# Nanobody replacements against a Rhodobacterales coiled coil domain-containing protein

The target is a coiled coil domain-containing protein from Rhodobacterales.

Target sequence: MDRKDAFQEKMQAQLDEWTAEIAKLRAQAEQAQADAKLKYLEEIDTLREHQLKAELKLKEIQDAQGEAWKDMKSGAEAAWDNMNDAMKTAWKRFS

Starting nanobody (VHH), numbered sequentially along the chain: EVQLVESGGGLVQAGGSLRLSCVASGILLSRNAMAWYRQPPGNERDWVATIALGRLYYADSVKGRFTVSRDNAKNTLYLQMNSLEPEDTATYYCWDFLHDIWGQGTLVTVSS

Predicted structure:
Amino acid sequence: MDRKDAFQEKMQAQLDEWTAEIAKLRAQAEQAQADAKLKYLEEIDTLREHQLKAELKLKEIQDAQGEAWKDMKSGAEAAWDNMNDAMKTAWKRFS
Amino acid sequence: EVQLVESGGGLVQAGGSLRLSCVASGILLSRNAMAWYRQPPGNERDWVATIALGRLYYADSVKGRFTVSRDNAKNTLYLQMNSLEPEDTATYYCWDFLHDIWGQGTLVTVSS
Repeated sequence: MDRKDAFQEKMQAQLDEWTAEIAKLRAQAEQAQADAKLKYLEEIDTLREHQLKAELKLKEIQDAQGEAWKDMKSGAEAAWDNMNDAMKTAWKRFS
Repeated sequence: EVQLVESGGGLVQAGGSLRLSCVASGILLSRNAMAWYRQPPGNERDWVATIALGRLYYADSVKGRFTVSRDNAKNTLYLQMNSLEPEDTATYYCWDFLHDIWGQGTLVTVSS
């Protein structure tokens, strides 16, 4: 496994874990009282927007030729940090 | 192209069992969150259950009676429904959380 593949595998595993966490929040929202349910579902939509941005950054790296992917790492890491912060905020609101 | 196809619905007596299937193409279920929803006649679509990376969540109305599982080799999601009640009568849909894609649905009718 080369360095690009290792980076992509690590990032994909983190995306998969976030998908599972957002799905858990969605399940909790589905069981919430009606006045809270809509607000929680809107928060989940916000998380999915961050998730999409992270997925796009990983796809850019996947599609990069040669060593070009190395120049993309900081942008991907920033998207990951934003996603991690959004998840922490969401968990605090849902708990 | 992502596609979901449900099957296994039918007419069953109260107290009976059915197993629904949802076959996915264009995605890997092992990396996705999938859910079952149901729409009773004349009503809104209700959440039934969710599976994500082996984590399982159920609506209170079905806990202990319904079980979600998947077969990654067949790329298929299952809903085992036991102790069926007439209130379980609905069209059942599988839903792909990541892609926001619905199947066409399979009708379950539970007679008393």

All structures and effects on binding described here are computed, not measured.

## Leu53→Ala + Leu98→Lys

The binder's Leu53, in CDR2, rests against target Asp16 and Ala20, while Leu98, in CDR3, makes a backbone hydrogen bond to target Arg48. Replacing them with alanine and lysine is predicted to be deleterious. No reliable pose emerges. Lost packing or a positive charge near Arg48 could be responsible, but the two replacements cannot be separated.

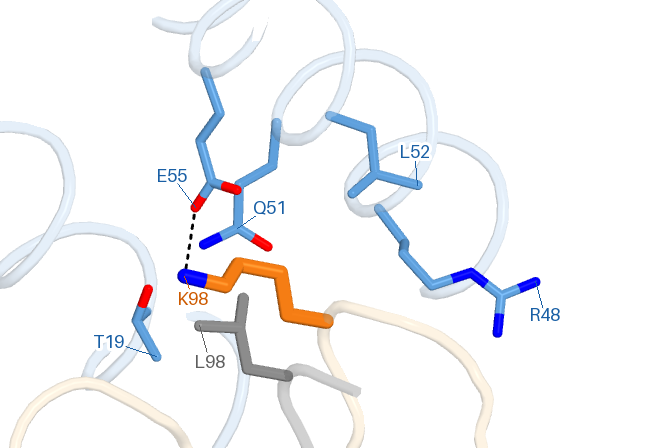
Leu98→Lys near target Thr19, Arg48, Gln51, Leu52 and Glu55, with the old side chain gray, the new one orange and target residues blue. Throughout, dashed lines are the polar contacts of just the one model drawn; only those that persist from model to model count as bonds in the text.

## Ala52→Tyr

Tyrosine replaces the small CDR2 residue Ala52, which lies against target Ala20. The mutant is computed to be strongly unfavorable relative to the starting design. It cannot be placed on the target with confidence, possibly because the ring has no room beside the helix.

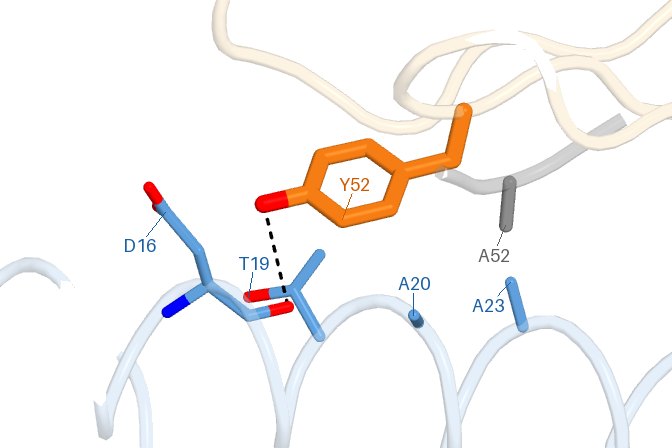
Ala52→Tyr with target Asp16, Thr19, Ala20 and Ala23.

## Ala52→Met

The same alanine facing target Ala20 becomes a flexible methionine. This is predicted to diminish binding sharply. The pose is again uncertain, suggesting that bulk is the problem whatever its shape.

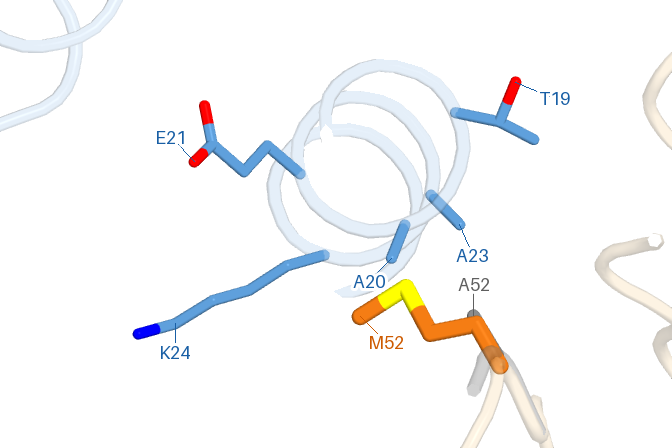
Ala52→Met laid onto the earlier pose, with target Thr19, Ala20, Glu21, Ala23 and Lys24.

## His99→Tyr

In CDR3, His99 only grazes target Arg48. Tyrosine in its place is predicted to be beneficial, and this mutant becomes the best design so far. Tyr99 packs against target Leu52, so the larger ring probably helps by covering nonpolar surface. Elsewhere, binder Tyr57 gains target Ala23, while Arg31 loses its packing on target Asp16, and Ala52 and Leu53 lose theirs on target Ala20.

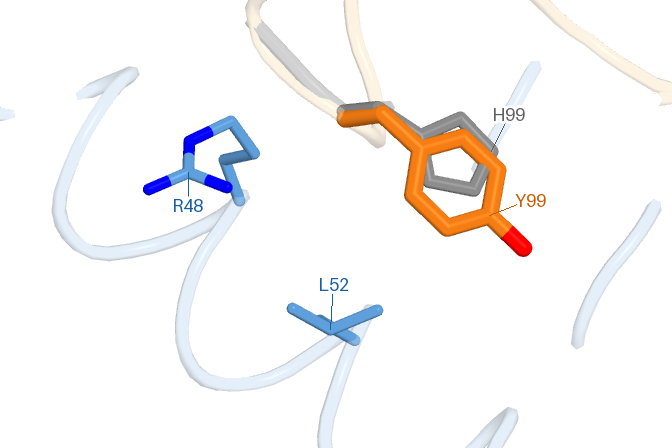
His99→Tyr with target Arg48 and Leu52, the old binder laid onto the new pose.

## Leu98→Met

The binder's Leu98 now touches target Gln51, Leu52 and Glu55 and retains its backbone bond to Arg48. A methionine here is predicted to be harmful. It reaches target Thr19 and keeps Glu55, but gives up Gln51, Leu52 and the hydrogen bond. Those losses may outweigh the contact CDR2 regains with target Ala20.

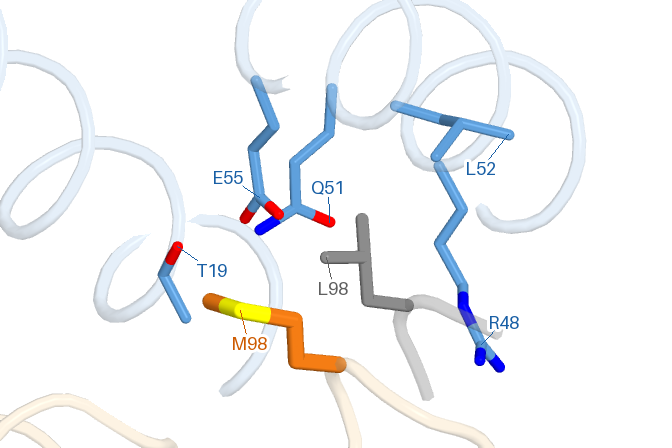
Leu98→Met among target Thr19, Arg48, Gln51, Leu52 and Glu55.

## Tyr57→Ser + Tyr99→Gly

This mutant removes two binder rings: Tyr57 in CDR2, lying along target Ala23, Lys24 and Ala27, and Tyr99, on target Leu52. The pair is computed to be unfavorable. Ser57 merely brushes target Ala20, as Gly99 does Arg48. The pose shifts, and framework Tyr37 trades hydrogen bonds with target Arg26 and Glu30 for one to the Ala23 backbone. Either ring, or both, may help hold the binder's orientation.

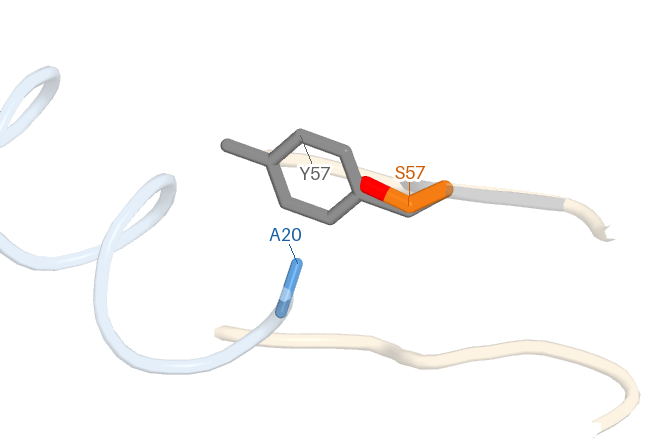
Tyr57→Ser with target Ala20, the old binder laid onto the new pose.

## Asn32→Ser

Asn32 in CDR1 has no consistent contact with the target. Shortening it to serine is predicted to diminish binding. Ser32 hardly reaches target Thr19. Binder contacts with target Asp16 and Ala20 return, but Leu98 comes away from target Gln51 and Leu52, so the cost may be indirect.

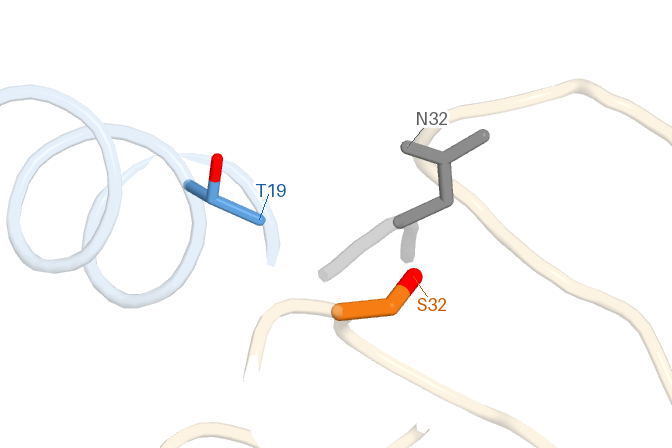
Asn32→Ser beside target Thr19.

## Phe97→Gly

Phe97 in CDR3 sits among target Ile22, Arg26, Ile44 and Arg48. Its replacement by glycine is predicted to be highly deleterious. No dependable pose remains, plausibly because glycine both removes the packing and loosens the loop.

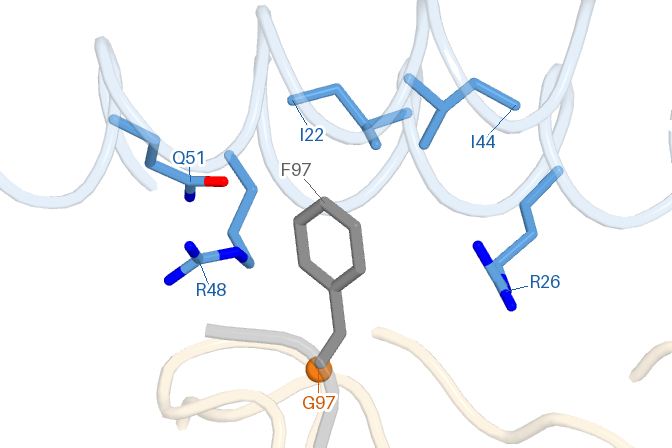
Phe97→Gly laid onto the earlier pose, with target Ile22, Arg26, Ile44, Arg48 and Gln51.

## Phe97→Ala

Alanine leaves a methyl group where the binder's ring meets those same target residues. The mutant is computed to be very unfavorable, and its placement is unresolved. Since alanine lacks glycine's flexibility, missing nonpolar bulk is the likelier explanation for both results.

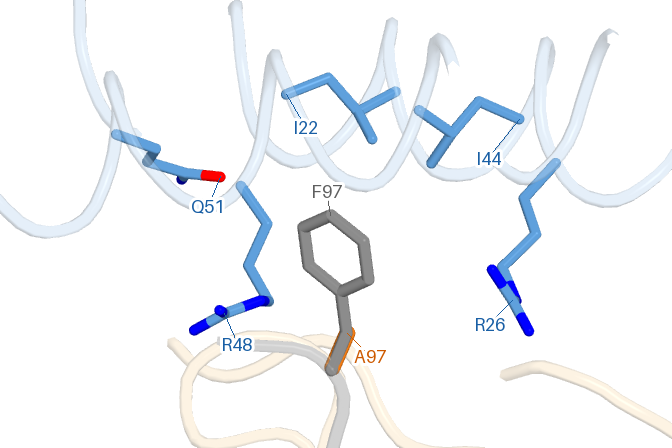
Phe97→Ala laid onto the earlier pose, with target Ile22, Arg26, Ile44, Arg48 and Gln51.

## Leu53→Phe + Phe97→Trp

Two binder residues grow: Leu53, on target Asp16, and Phe97, on target Ile22, Arg26, Ile44 and Arg48. The combination is predicted to be neutral and is not kept. Phe53 adds target Thr19, while Trp97 exchanges Arg26 and Ile44 for target Leu47 and Gln51. Both sites seem to accept larger groups, although opposing effects could be cancelling.

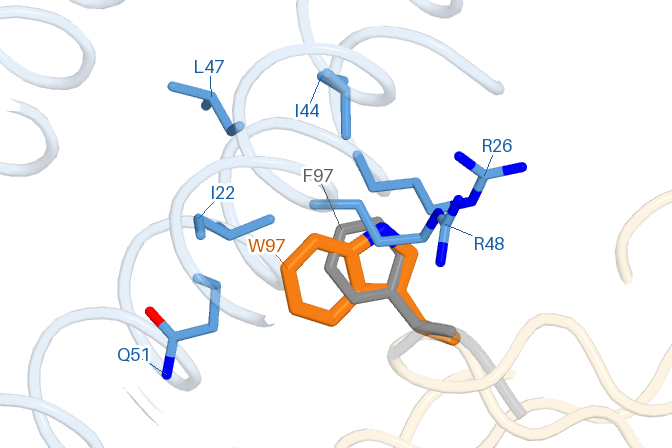
Phe97→Trp with target Ile22, Arg26, Ile44, Leu47, Arg48 and Gln51.

## Leu98→Ile

Binder Leu98, bonded through its backbone to target Arg48 and touching Gln51, Leu52 and Glu55, becomes its isomer. The replacement is predicted to be harmful. Ile98 keeps most of these contacts but swaps Glu55 for target Thr19, and binder Tyr57 leaves target Ala23. Branching nearer the backbone may fit poorly in this version of the loop.

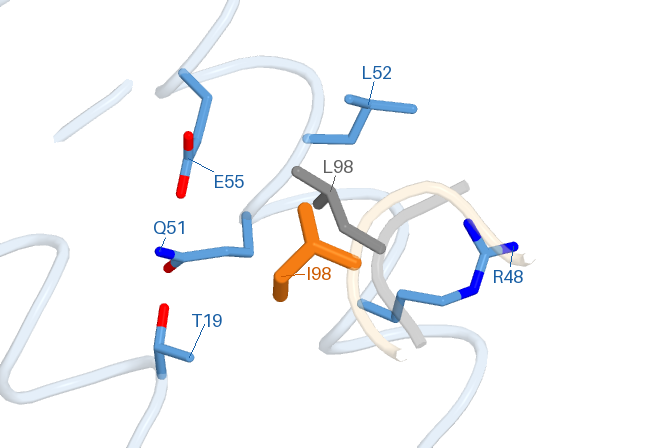
Leu98→Ile among target Thr19, Arg48, Gln51, Leu52 and Glu55.

## Arg31→Tyr

Arg31 in CDR1 leans on target Gln12 and forms a salt bridge with Asp16. Tyrosine here is predicted to diminish binding greatly. The mutant has no trustworthy pose, probably because a neutral ring cannot replace the charge pair.

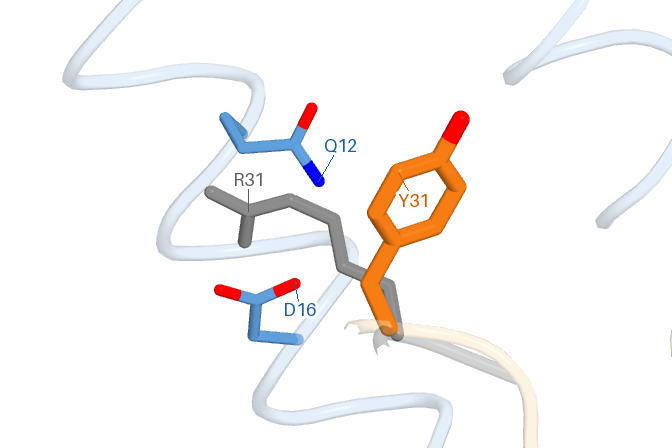
Arg31→Tyr laid onto the earlier pose, with target Gln12 and Asp16.

## Leu53→Asn

The binder's Leu53, in contact with target Asp16, becomes a polar residue of similar size. This is predicted to be harmless but brings no gain, so leucine stays. Asn53 still touches Asp16 and hydrogen-bonds to its backbone, which may compensate for the lost nonpolar surface.

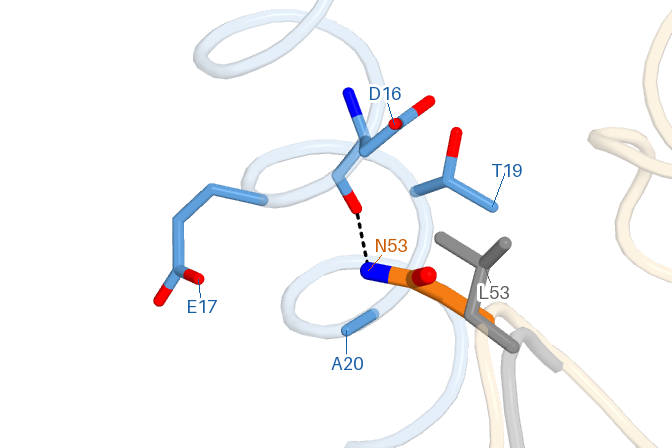
Leu53→Asn with target Asp16, Glu17, Thr19 and Ala20.

## Phe97→Leu + Leu98→Ile

Neighboring CDR3 residues change together. Phe97 contacts target Ile22, Arg26, Ile44 and Arg48, and Leu98 contacts target Arg48, Gln51, Leu52 and Glu55. The pair is predicted to boost binding and joins Tyr99 in the best design so far.

Leu97 settles against target Ala23 and Arg26, while Ile98 keeps Gln51, Leu52 and the backbone bond to Arg48. Because Ile98 alone is computed to be unfavorable, the gain appears to need Leu97, either for its own fit or for how the two pack together.

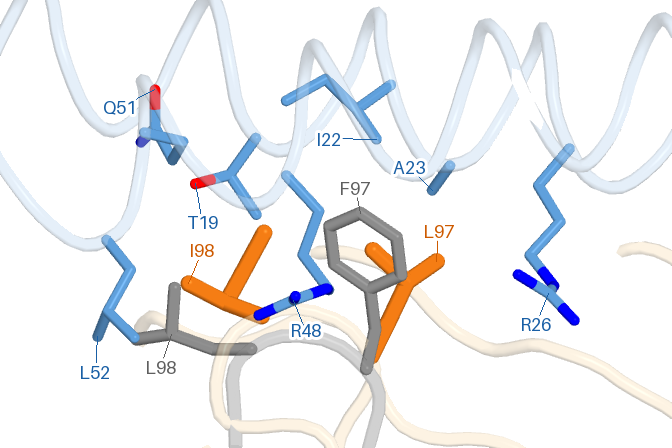
Phe97→Leu + Leu98→Ile with target Thr19, Ile22, Ala23, Arg26, Arg48, Gln51 and Leu52.

## Thr50→Val

Thr50 in CDR2 makes only glancing contact with target Ala23, and valine swaps its hydroxyl for a methyl. The replacement is predicted to be severely deleterious, leaving no convincing pose. Target contacts do not explain this, though the hydroxyl might support the binder's own structure.

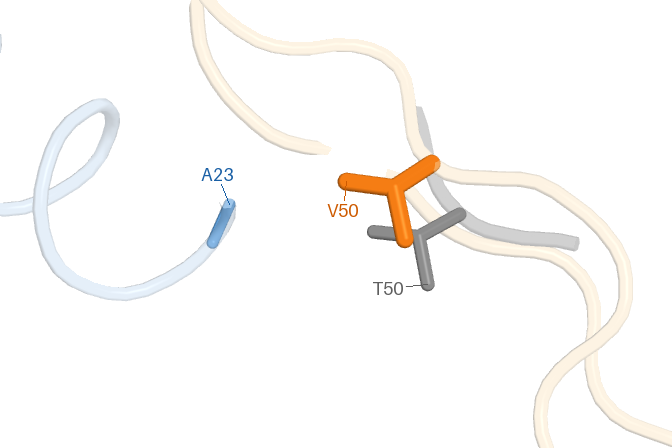
Thr50→Val beside target Ala23.

## Asn32→Ser

Serine again replaces binder Asn32, which now skims target Thr19 in a design carrying Leu97 and Ile98. Here it is computed to be favorable, making this mutant the best design so far. Ser32 also only skims Thr19, and Ile98 loses target Gln51, so the contacts offer no explanation. The reversal suggests that this position's preference depends on the CDR3 sequence.

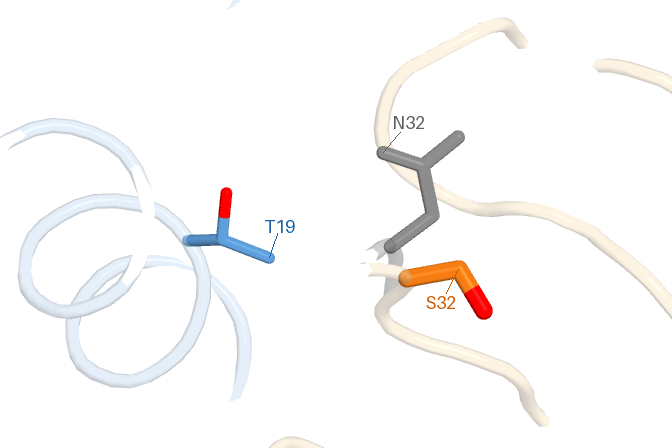
Asn32→Ser beside target Thr19.

## Ser32→Asn + Trp95→Gln

Binder Ser32, lightly touching target Thr19, reverts to asparagine, and CDR3's Trp95, lying against target Arg26, becomes glutamine. Together they are predicted to be very harmful. Asn32 has no lasting target contact, Gln95 scarcely reaches Arg26, and binder Leu97 loses a backbone bond to target Arg48. Packing on target Asp16 and Ala20 also thins. Losing the broad indole ring probably matters, but the mutant also undoes a favorable replacement.

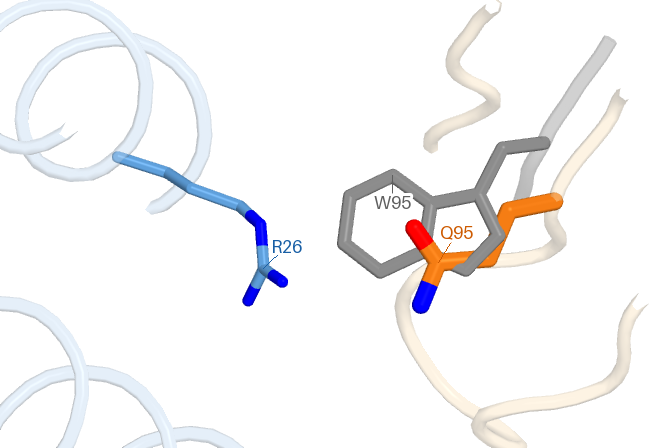
Trp95→Gln beside target Arg26.

## Leu56→Thr

Threonine replaces Leu56, a CDR2 residue with no persistent target contact. The effect is predicted to be neutral, and leucine is retained. Thr56 likewise stays clear of the target. Its neighbor Arg55 loses a salt bridge to target Glu17 and contact with Ala20, suggesting that these contribute little.

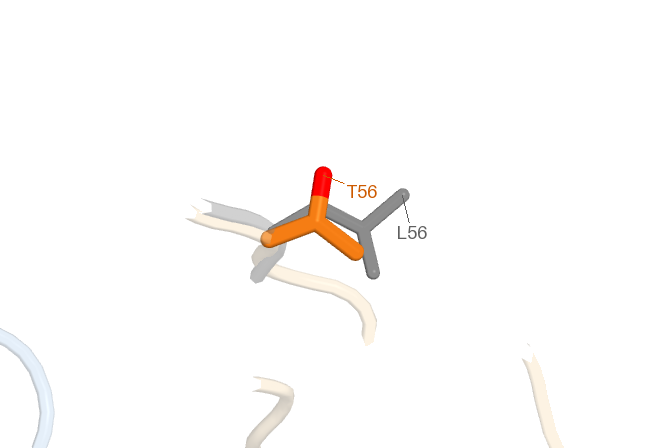
Leu56→Thr, with no target residue near enough to draw.

## The final design and what the predictions favor

The best design overall carries Asn32→Ser + Phe97→Leu + Leu98→Ile + His99→Tyr. Its interface is modelled with confidence, and together the replacements are predicted to be strongly beneficial relative to the start.

Final sequence: EVQLVESGGGLVQAGGSLRLSCVASGILLSRSAMAWYRQPPGNERDWVATIALGRLYYADSVKGRFTVSRDNAKNTLYLQMNSLEPEDTATYYCWDLIYDIWGQGTLVTVSS

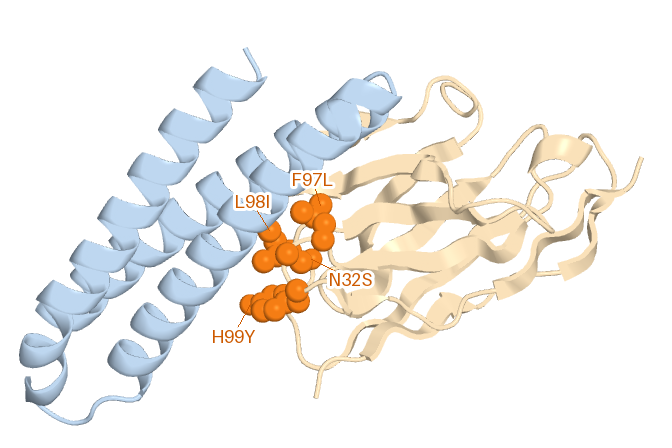
The final complex, with the target pale blue, the binder pale orange and side chains that differ from the start as orange spheres.

Against this helical site, the predictions favor a CDR3 of aromatic and aliphatic side chains: Trp95 on target Arg26, Leu97 on target Ala23, Ile98 on target Ile22 and Leu52, and Tyr99 on Leu52 with a hydrogen bond to target Glu55. Positions 97 and 98 also make backbone hydrogen bonds to target Arg48. Ile98 and Ser32 are favored only in designs containing Leu97, so they are best considered as a set.

Outside CDR3, the predictions favor a positive Arg31 opposite target Asp16. The final model also uses the binder's aromatic Tyr37, Trp47 and Tyr57 along the target helix from Lys24 to Glu30, though none is tested alone. Binder positions 53 and 56 appear more tolerant and accept polar residues.

The predictions argue against bulk at binder position 52, glycine or alanine at 97, methionine at 98 beside Phe97, valine for Thr50, and tyrosine for Arg31. Mutants that strip the ring from 95, or from 57 and 99, are also disfavored, though that evidence comes from paired replacements.